Nanobody variants against a Verrucomicrobiota carboxyltransferase domain-containing protein

Target sequence: MQITALGDSALIVRLRDRFEDAPDETLNEILRTFRRLQEAAIPGVIELAPAYTTVAVFFDPLRMINDGAKPDGVIELLVQRIDEALAGGRRRHKRTATHTAEIPVCYDLEFAMDLKRVAHHAQISPSEVIDLHRGAEYRVNCIGFTPGFPYLSGLPDNLATPRHTVPRKEIPAGSVAIAGAQAGIYPQKSPGGWNVIGRTPLRLFDPQRDPPVLLQTGDQMRFRKITREEFESLNG

Starting nanobody (VHH): QLQLVESGGGLVQAGGSMRLSCAASGTGNFNIMGWHRQAPGKQRELVAKIIIRATTYDDSVKGRFTISRDNTKNTVYLQMNSLKVEDTAVYYCAALTFSDPFKRYWGQGTQVTVSS

Structure prediction before any mutation:
């Protein structure tokens, strides 16, 4: 475990060098670390953000000074508090039953701008792409800087397709996509180079909800194929 | 066949609390669950809904009502705090699946009466 500063108001807790060496073990360790830091409720910590191999700790230096840090010792105090939280015996935490989230996806060609490209790359039919994509079980490895964007593991190897070298100027919100070995969903309209194969009517980010994001790091999920008519009935 | 059964309604004084429960029967893969209410002489309105973990509330109940779900019991709850006389209504559990989103399932309803 390595803790490094990122500017004046964040620390990076690194648990592994490479996610790919042990993906499931690394994700579980990241989630355990995230929960322990969350339960510790360290004064001055504003936000915790789990990522592939790290947990980012965002903090308010003034809160740390009020908790006894010297102005030039805020980082050292926070590192000490993080070490204590991670080393100080297990806190009992409630395990909730795991539930696989279902994300409805319409694969109609109007939405699936790159379905034929993915099918050509994989040397299978478009319907086989859909069957493999919806038949897989996915896990959210992280939520990206675009709020609510899930980076998913579990994509069948033969569906792996390089991203576009020139990104599209506009990808619609809800676009379900593939880039390399990753699957994902664009939470809002944005430029992007991922291969779009469908669209979900669900809003992955909504600031009026609690929580605002639909999916979180560590969630298990699968895609459920829906018709265009079903898409329209769920859109709202 | 999927069915929803509400419980927990009754009489309560203004300012009080009450918890409604709705148990789903069947194989239980409801994707969206929620609560609606219908006051006398008014149309049925959404109170709260939950999708995965994300909750949405009508403005009139925000901060007072909390929806939650227990997937192991296939049950959704509505915790109602700081109840007002205007919360008096029949409360209906509602649910749908993504495999048939045109069919919304409704419970039979449970009466909540808030007295001043």
């Amino acid at each position: 475990m390595q803790i490094t500063a990122l500017g004046d108001s964040a620390l990076i807790v690194r648990l592994r060098d490479r996610f790919e060496d042990a993906p499931d073990e690394t994700l579980n360790e990241i989630l355990r670390t995230f929960r322990r830091l969350q339960e510790a409720a360290i004064p001055g910590v504003i936000e915790l953000a789990p990522a592939y191999t790290t947990v980012a700790v965002f903090f308010d230096p003034l809160r740390m000074i009020n908790d006894g840090a010297k102005p030039d010792g805020v980082i050292e105090l926070l590192v000490q508090r993080i070490d204590e939280a991670l080393a100080g015996g297990r806190r009992r935490h409630k395990r909730t039953a795991t539930h696989t989230a279902e994300i409805p996806v319409c694969y109609d060609l109007e939405f699936a701008m790159d379905l034929k490209r993915v099918a050509h790359h994989a040397q299978i039919s478009p319907s086989e792409v859909i069957d493999l994509h919806r038949g897989a079980e996915y896990r959210v490895n992280c939520i990206g800087f675009t709020p609510g964007f899930p980076y998913l593991s579990g994509l069948p190897d033969n569906l792996a397709t390089p991203r576009h070298t020139v990104p599209r100027k506009e990808i619609p919100a809800g676009s379900v996509a593939i880039a390399g070995a990753q699957a994902g969903i664009y939470p809002q309209k944005s430029p992007g180079g991922w291969n779009v194969i469908g669209r979900t009517p669900l809003r992955l980010f909504d600031p009026q909800r609690d929580p605002p994001v639909l999916l979180q790091t560590g969630d298990q999920m699968r895609f459920r194929k829906i018709t265009r008519e079903e898409f329209e009935s769920l859109n709202g | 066949q999927l069915q929803l059964v509400e419980s927990g309604g009754g009489l309560v004084q203004a300012g009080g609390s009450m918890r409604l429960s709705c148990a789903a029967s069947g194989t239980g893969n409801f994707n969206i669950m929620g609560w609606h209410r219908q006051a006398p002489g008014k149309q049925r309105e959404l109170v709260a809904k939950i999708i995965i973990r994300a909750t949405t509330y009508d403005d009139s109940v925000k901060g007072r009502f909390t929806i939650s779900r227990d997937n192991t019991k296939n049950t959704v709850y509505l915790q109602m705090n700081s109840l007002k006389v205007e919360d008096t209504a029949v409360y209906y559990c509602a649910a749908l699946t993504f495999s048939d989103p045109f069919k919304r399932y409704w419970g039979q309803g449970t009466q909540v009466t808030v007295s001043s």

The site on this carboxyltransferase domain-containing protein comprised a strand around Glu102, a loop region from Leu202 to Gln216 with Asp219 nearby, and a helix bearing Glu230 and Leu234. The nanobody's CDR1 met the strand, CDR2 lay mainly along the loop, and CDR3 reached both strand and helix. Structures and binding outcomes alike were computed predictions, and nothing was measured. Numbering is sequential along each chain, and edits always refer to the nanobody.

Variant 1 was Arg53Ser + Ala54Phe, in CDR2. Arg53 had formed a salt bridge with target Asp219, hydrogen-bonded to the Leu214 backbone and rested against Pro211 and Gln216, while binder Ala54 touched target Arg209. Predicted binding was greatly reduced. No reliable binding arrangement emerged, perhaps because serine could not replace arginine's reach and charge, or because phenylalanine crowded the loop.

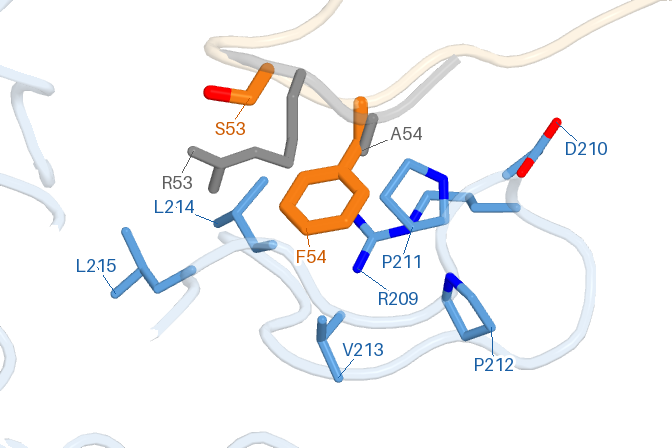
Arg53Ser + Ala54Phe overlaid on the earlier pose, with old side chains gray, new ones orange and target residues Arg209 to Leu215 blue. The close-ups each come from a single predicted structure, whose polar contacts are dashed; the text goes by what most predictions agree on, which may be fewer bonds.

Variant 2 combined Ile52Ala + Arg53Tyr, again replacing the arginine and trimming an isoleucine that touched target Ala101 and Leu214. The calculation strongly disfavored it and could not place the nanobody with confidence. Losing nonpolar surface and a charge pair together was a plausible cause.

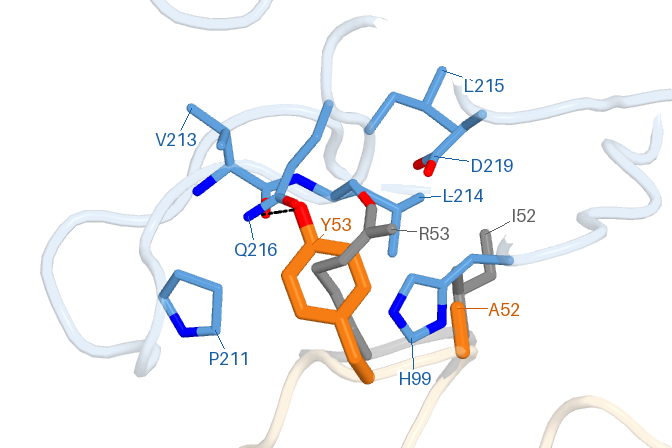
Ile52Ala + Arg53Tyr near target His99, Leu214 and Asp219.

Variant 3, Arg53Leu + Phe98Arg, changed the same arginine and a CDR3 ring that lay against target Glu102, Pro104, Leu202 and Leu234. It was predicted to be severely damaging, with no dependable pose. Leucine cannot form a salt bridge, and arginine may have suited the ring's largely nonpolar surroundings poorly.

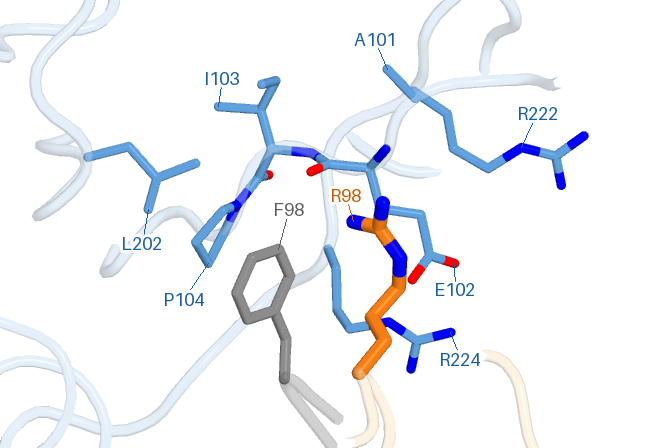
Phe98Arg overlaid on the earlier pose, near target Glu102, Pro104 and Leu202.

Variant 4 was Ala54Ser + Thr56Asp, at CDR2 positions that both touched target Arg209, the threonine only faintly. Predicted binding improved, making this the running best. Ser54 kept that contact and added hydrogen bonds to the target backbone at Pro211 and Val213. Asp56 lay against target Arg209, though near the like-charged Asp206. The new hydroxyl, the complementary charge or both may have helped. CDR3 contacts shifted too, with Leu96 meeting target Leu234 and binder Pro101 leaving the helix.

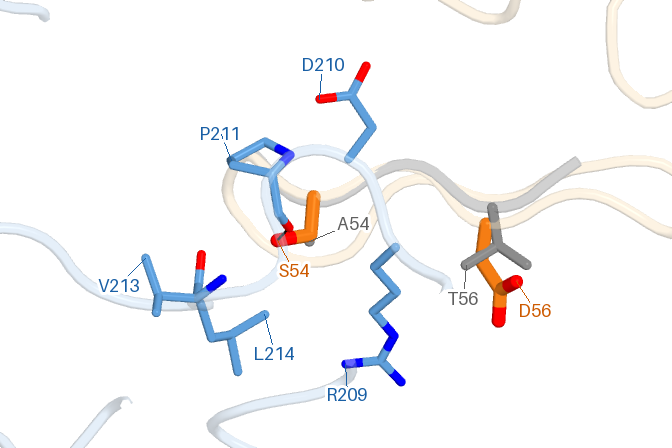
Ala54Ser + Thr56Asp beside target Arg209, Pro211 and Val213.

Variant 5 introduced Arg53Trp + Phe98Ile, replacing the partner of target Asp219 and the ring against target Glu102, Pro104 and Leu234. It was heavily disfavored by the calculation. No credible pose was available to explain this, though tryptophan lacks arginine's charge and isoleucine covers less surface than phenylalanine.

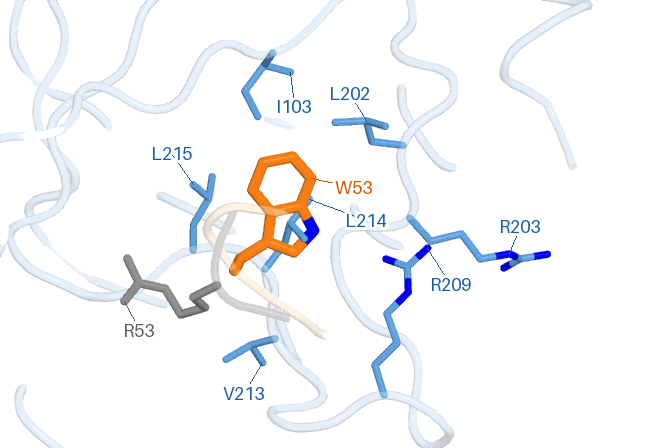
Arg53Trp overlaid on the earlier pose, near target Leu202, Arg209 and Leu214.

Variant 6 carried Thr55Leu + Ser99Thr + Pro101Gly. Thr55 had hydrogen-bonded to the backbone of target Asp210. In CDR3, Ser99 grazed target Arg224, and Pro101 had no stable partner. The set was predicted to be advantageous and became the running best. Leu55 retained only the backbone-to-backbone bond, while Thr99 hydrogen-bonded to target Glu102 through both backbone and side chain, as binder Asn29 and Asn31 lost bonds to it. This new attachment may explain the gain, but no edit was tested alone.

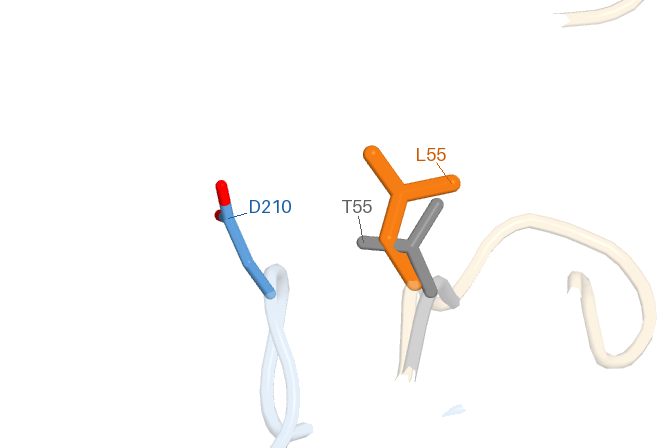
Thr55Leu beside target Asp210.

Variant 7 was Asn29Ser + Ile51Leu. Asn29 in CDR1 had touched target Glu102 and bonded to the Thr100 backbone, and Ile51 in CDR2 contacted target Leu214. Predicted binding was reduced. Ser29 merely brushed target His99, while Leu51 reached both Leu202 and Leu214 on the target. The contacts did not settle which edit was responsible.

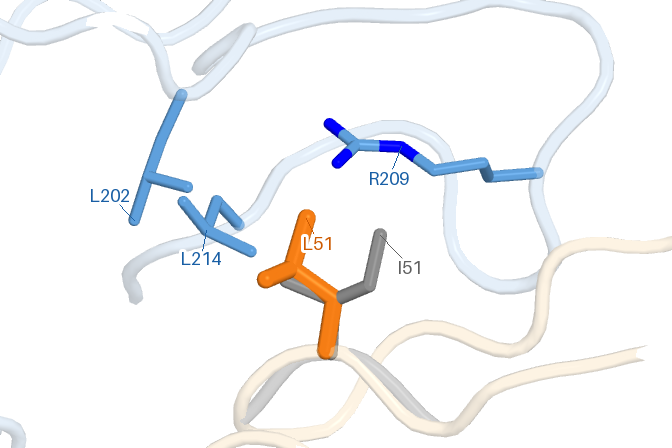
Ile51Leu among target Leu202, Arg209 and Leu214.

Variant 8 paired Ser54Val + Phe102Arg. Ser54 had touched target Arg209 and bonded to the Pro211 backbone, while Phe102 in CDR3 leaned on target Glu230 and Leu234. The calculation disfavored the pair. Val54 contacted target Arg209 and Leu214 without a hydrogen bond, and binder Ile51 and Asp56 lost packing. Arg102 kept the helix contacts and added a backbone hydrogen bond, so the cost may have arisen in CDR2.

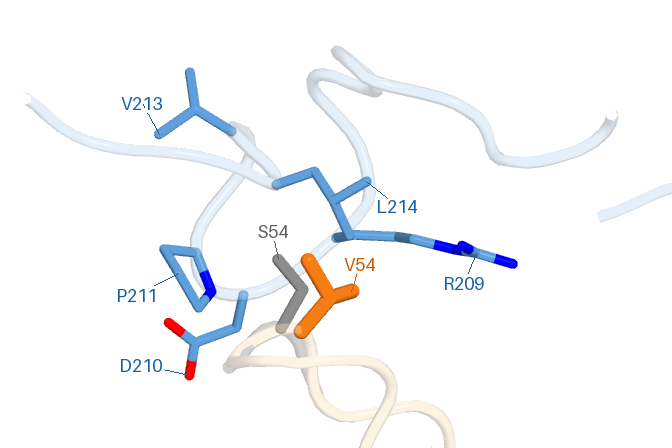
Ser54Val beside target Arg209, Pro211 and Leu214.

Variant 9, Arg53Ser + Leu55Phe, altered the residues bonded to target Asp219 and Asp210, respectively. It was predicted to be damaging. Phe55 preserved the backbone bond, but Ser53 scarcely reached the loop, and binder Asp56 lost the salt bridge it had by then formed with target Arg209. The missing charge pairs were a likely cause.

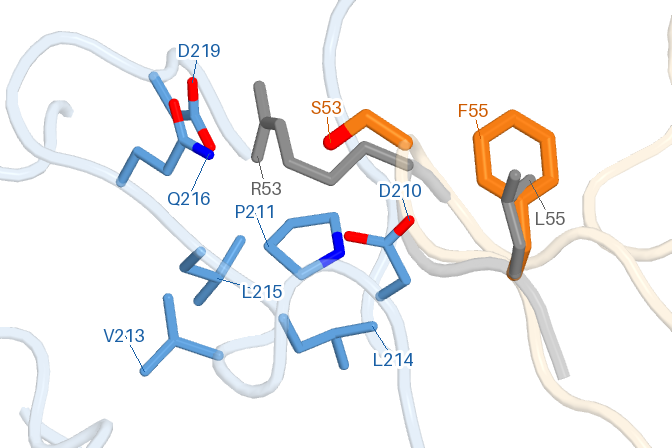
Arg53Ser + Leu55Phe near target Asp210, Leu214 and Asp219.

Variant 10 made the CDR1 edits Asn29Asp + Phe30Val. Asn29 had engaged target Thr100 and Glu102, whereas Phe30 made no lasting contact. Predicted binding fell. Val30 also stayed clear of the target, and Asp29 sat close to target Glu102, suggesting repulsion between the acids.

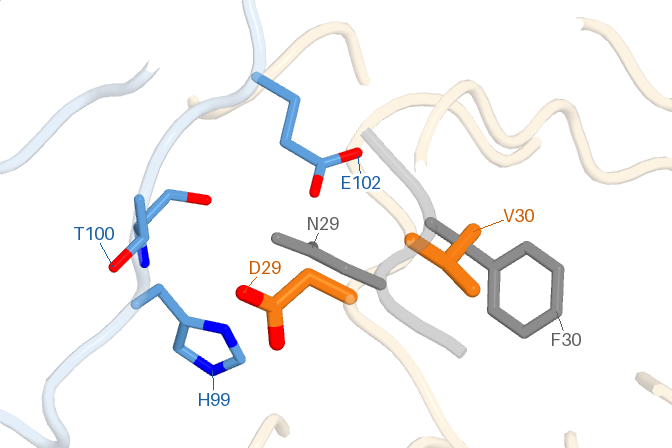
Asn29Asp + Phe30Val near target His99, Thr100 and Glu102.

Variant 11, Ser54Gly + Asp56Gly, removed the hydroxyl bonded to target Pro211 and the acid paired with target Arg209. The calculation disfavored it. Gly54 only skimmed the loop and Gly56 held no steady contact. Lost polar interactions and a more flexible CDR2 could both have contributed.

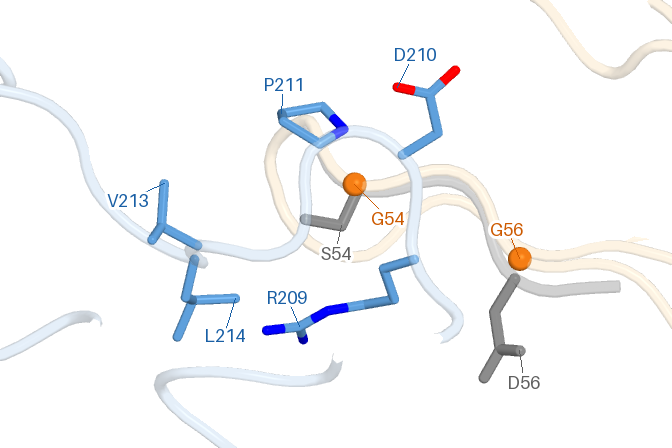
Ser54Gly + Asp56Gly beside target Arg209, Asp210 and Pro211.

Variant 12 was Asn29Phe + Ile51Asp, replacing the asparagine beside target Glu102 and the isoleucine against target Leu214. Predicted binding dropped sharply, and no trustworthy pose remained. A charge among the target's leucines would probably be costly, though the bulky ring may also have interfered.

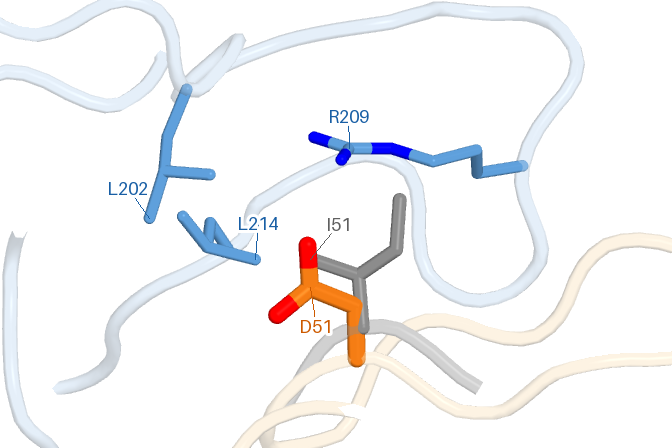
Ile51Asp near target Leu202, Arg209 and Leu214.

Variant 13 combined Asn31Tyr + Ile52Gly + Asp56Ser. Asn31 in CDR1 had bonded to the target's Glu102 backbone, Ile52 covered target Ala101 and Leu214, and Asp56 paired with target Arg209. The combination was predicted to be highly damaging. Tyr31 touched target Ala101 and Glu102 without hydrogen bonding, Gly52 lost contact, and Ser56 met target Arg209 without a salt bridge. Binder Arg53 also lost its bond to target Leu214, suggesting a general loosening of CDR2.

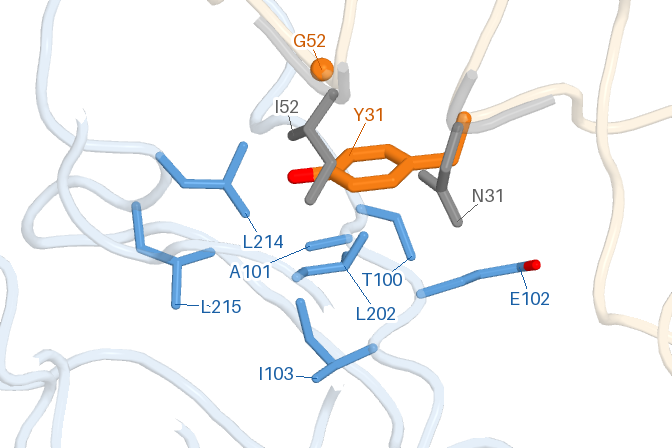
Asn31Tyr + Ile52Gly near target Ala101, Glu102 and Leu214.

Variant 14 carried Asn29Arg + Ser54Glu + Leu96Val. Asn29 and Ser54 had bonded to the target backbone at Thr100 and Pro211, respectively, and Leu96 in CDR3 lightly touched target Leu234. The calculation strongly disfavored it and left the pose uncertain. Glutamate may have been too long for the serine's place, but its effect could not be separated from the others.

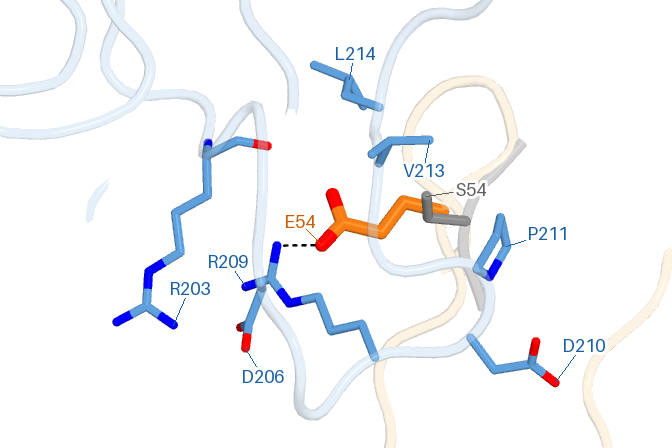
Ser54Glu near target Asp206, Arg209 and Pro211.

Variant 15, Asn29Ser + Leu96Ile, changed the asparagine at target Thr100 and Glu102 and the leucine grazing target Leu234. It was favored by the calculation and became the running best. Ser29 had no stable contact, but Ile96 settled against target Leu234. Binder Asn31 regained its hydrogen bond to target Glu102, and binder Arg104 bonded to the target's Ser233 backbone. Because Asn29Ser also appeared in the disfavored variant 7, a closer fit of Ile96 to the helix seemed the likelier explanation, although neither edit was isolated.

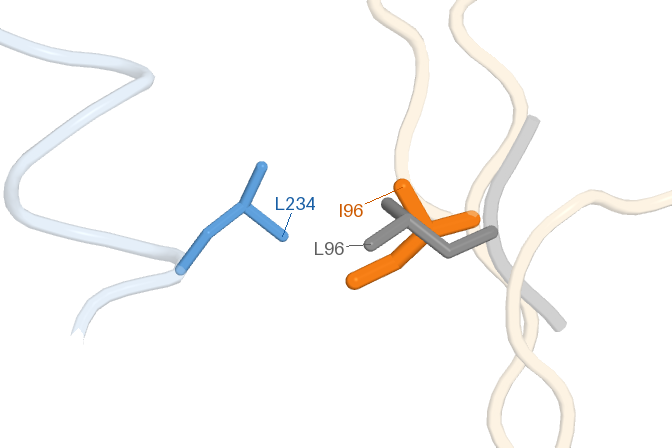
Leu96Ile beside target Leu234.

Variant 16 was Lys49Ile + Arg53Gln + Thr99Val. Lys49 in CDR2 had sat near the like-charged target Arg209, Arg53 paired with target Asp219, and Thr99 bonded to target Glu102. Predicted binding was much reduced. Ile49 made no consistent contact, Gln53 and Val99 only grazed the target, and binder Ile96 and Arg104 lost their helix contacts. The missing polar bonds probably outweighed any relief of repulsion.

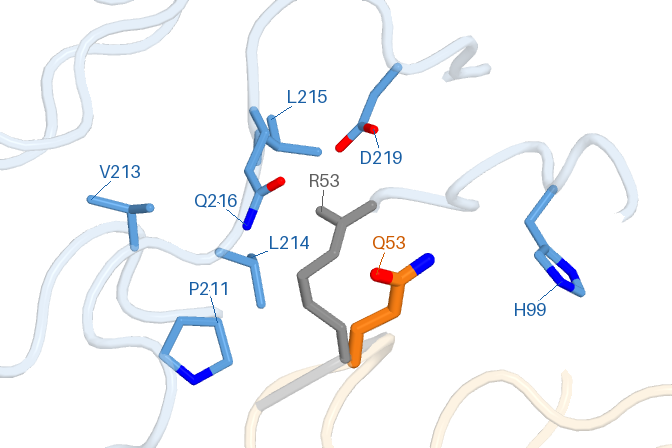
Arg53Gln near target Pro211, Leu214 and Asp219.

The best design overall was variant 15, carrying Asn29Ser + Ala54Ser + Thr55Leu + Thr56Asp + Leu96Ile + Ser99Thr + Pro101Gly. Its predicted binding was greatly improved over the start, and its interface was modelled with confidence.

Final sequence: QLQLVESGGGLVQAGGSMRLSCAASGTGSFNIMGWHRQAPGKQRELVAKIIIRSLDYDDSVKGRFTISRDNTKNTVYLQMNSLKVEDTAVYYCAAITFTDGFKRYWGQGTQVTVSS

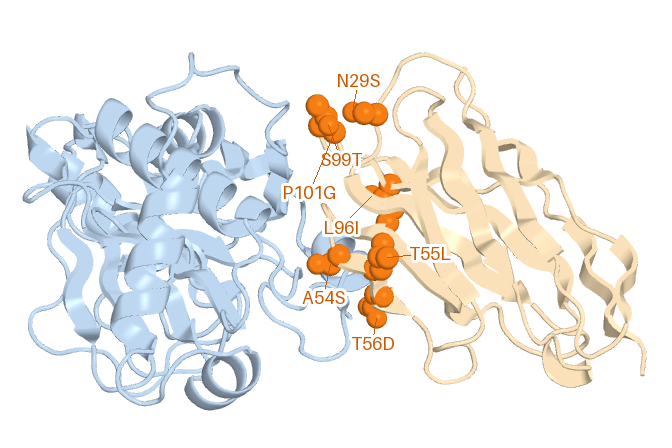
The final complex, with the target pale blue, the nanobody pale orange and side chains that differ from the start as orange spheres.

Against this target, the predictions favored a CDR2 matched to the loop in both shape and charge. That meant isoleucines at 51 and 52 against target Leu214, arginine at 53 for target Asp219, a small hydroxyl side chain at 54 for the target's Pro211 backbone, and an acid at 56 for target Arg209. Position 55 kept its backbone bond with every side chain tried. In CDR3, they favored nonpolar Ile96, Phe98 and Phe102 around target Leu234, while binder Thr99 and CDR1's Asn31 offered hydrogen bonds to target Glu102.

The predictions argued most consistently against replacing binder Arg53, since every variant that did so was disfavored. They also went against variants that shrank Ile52, replaced Phe98, put an acid at 29 or 51, or gave up Ser54 or Asp56. All edits came in combinations, so these preferences for single positions remained inferences.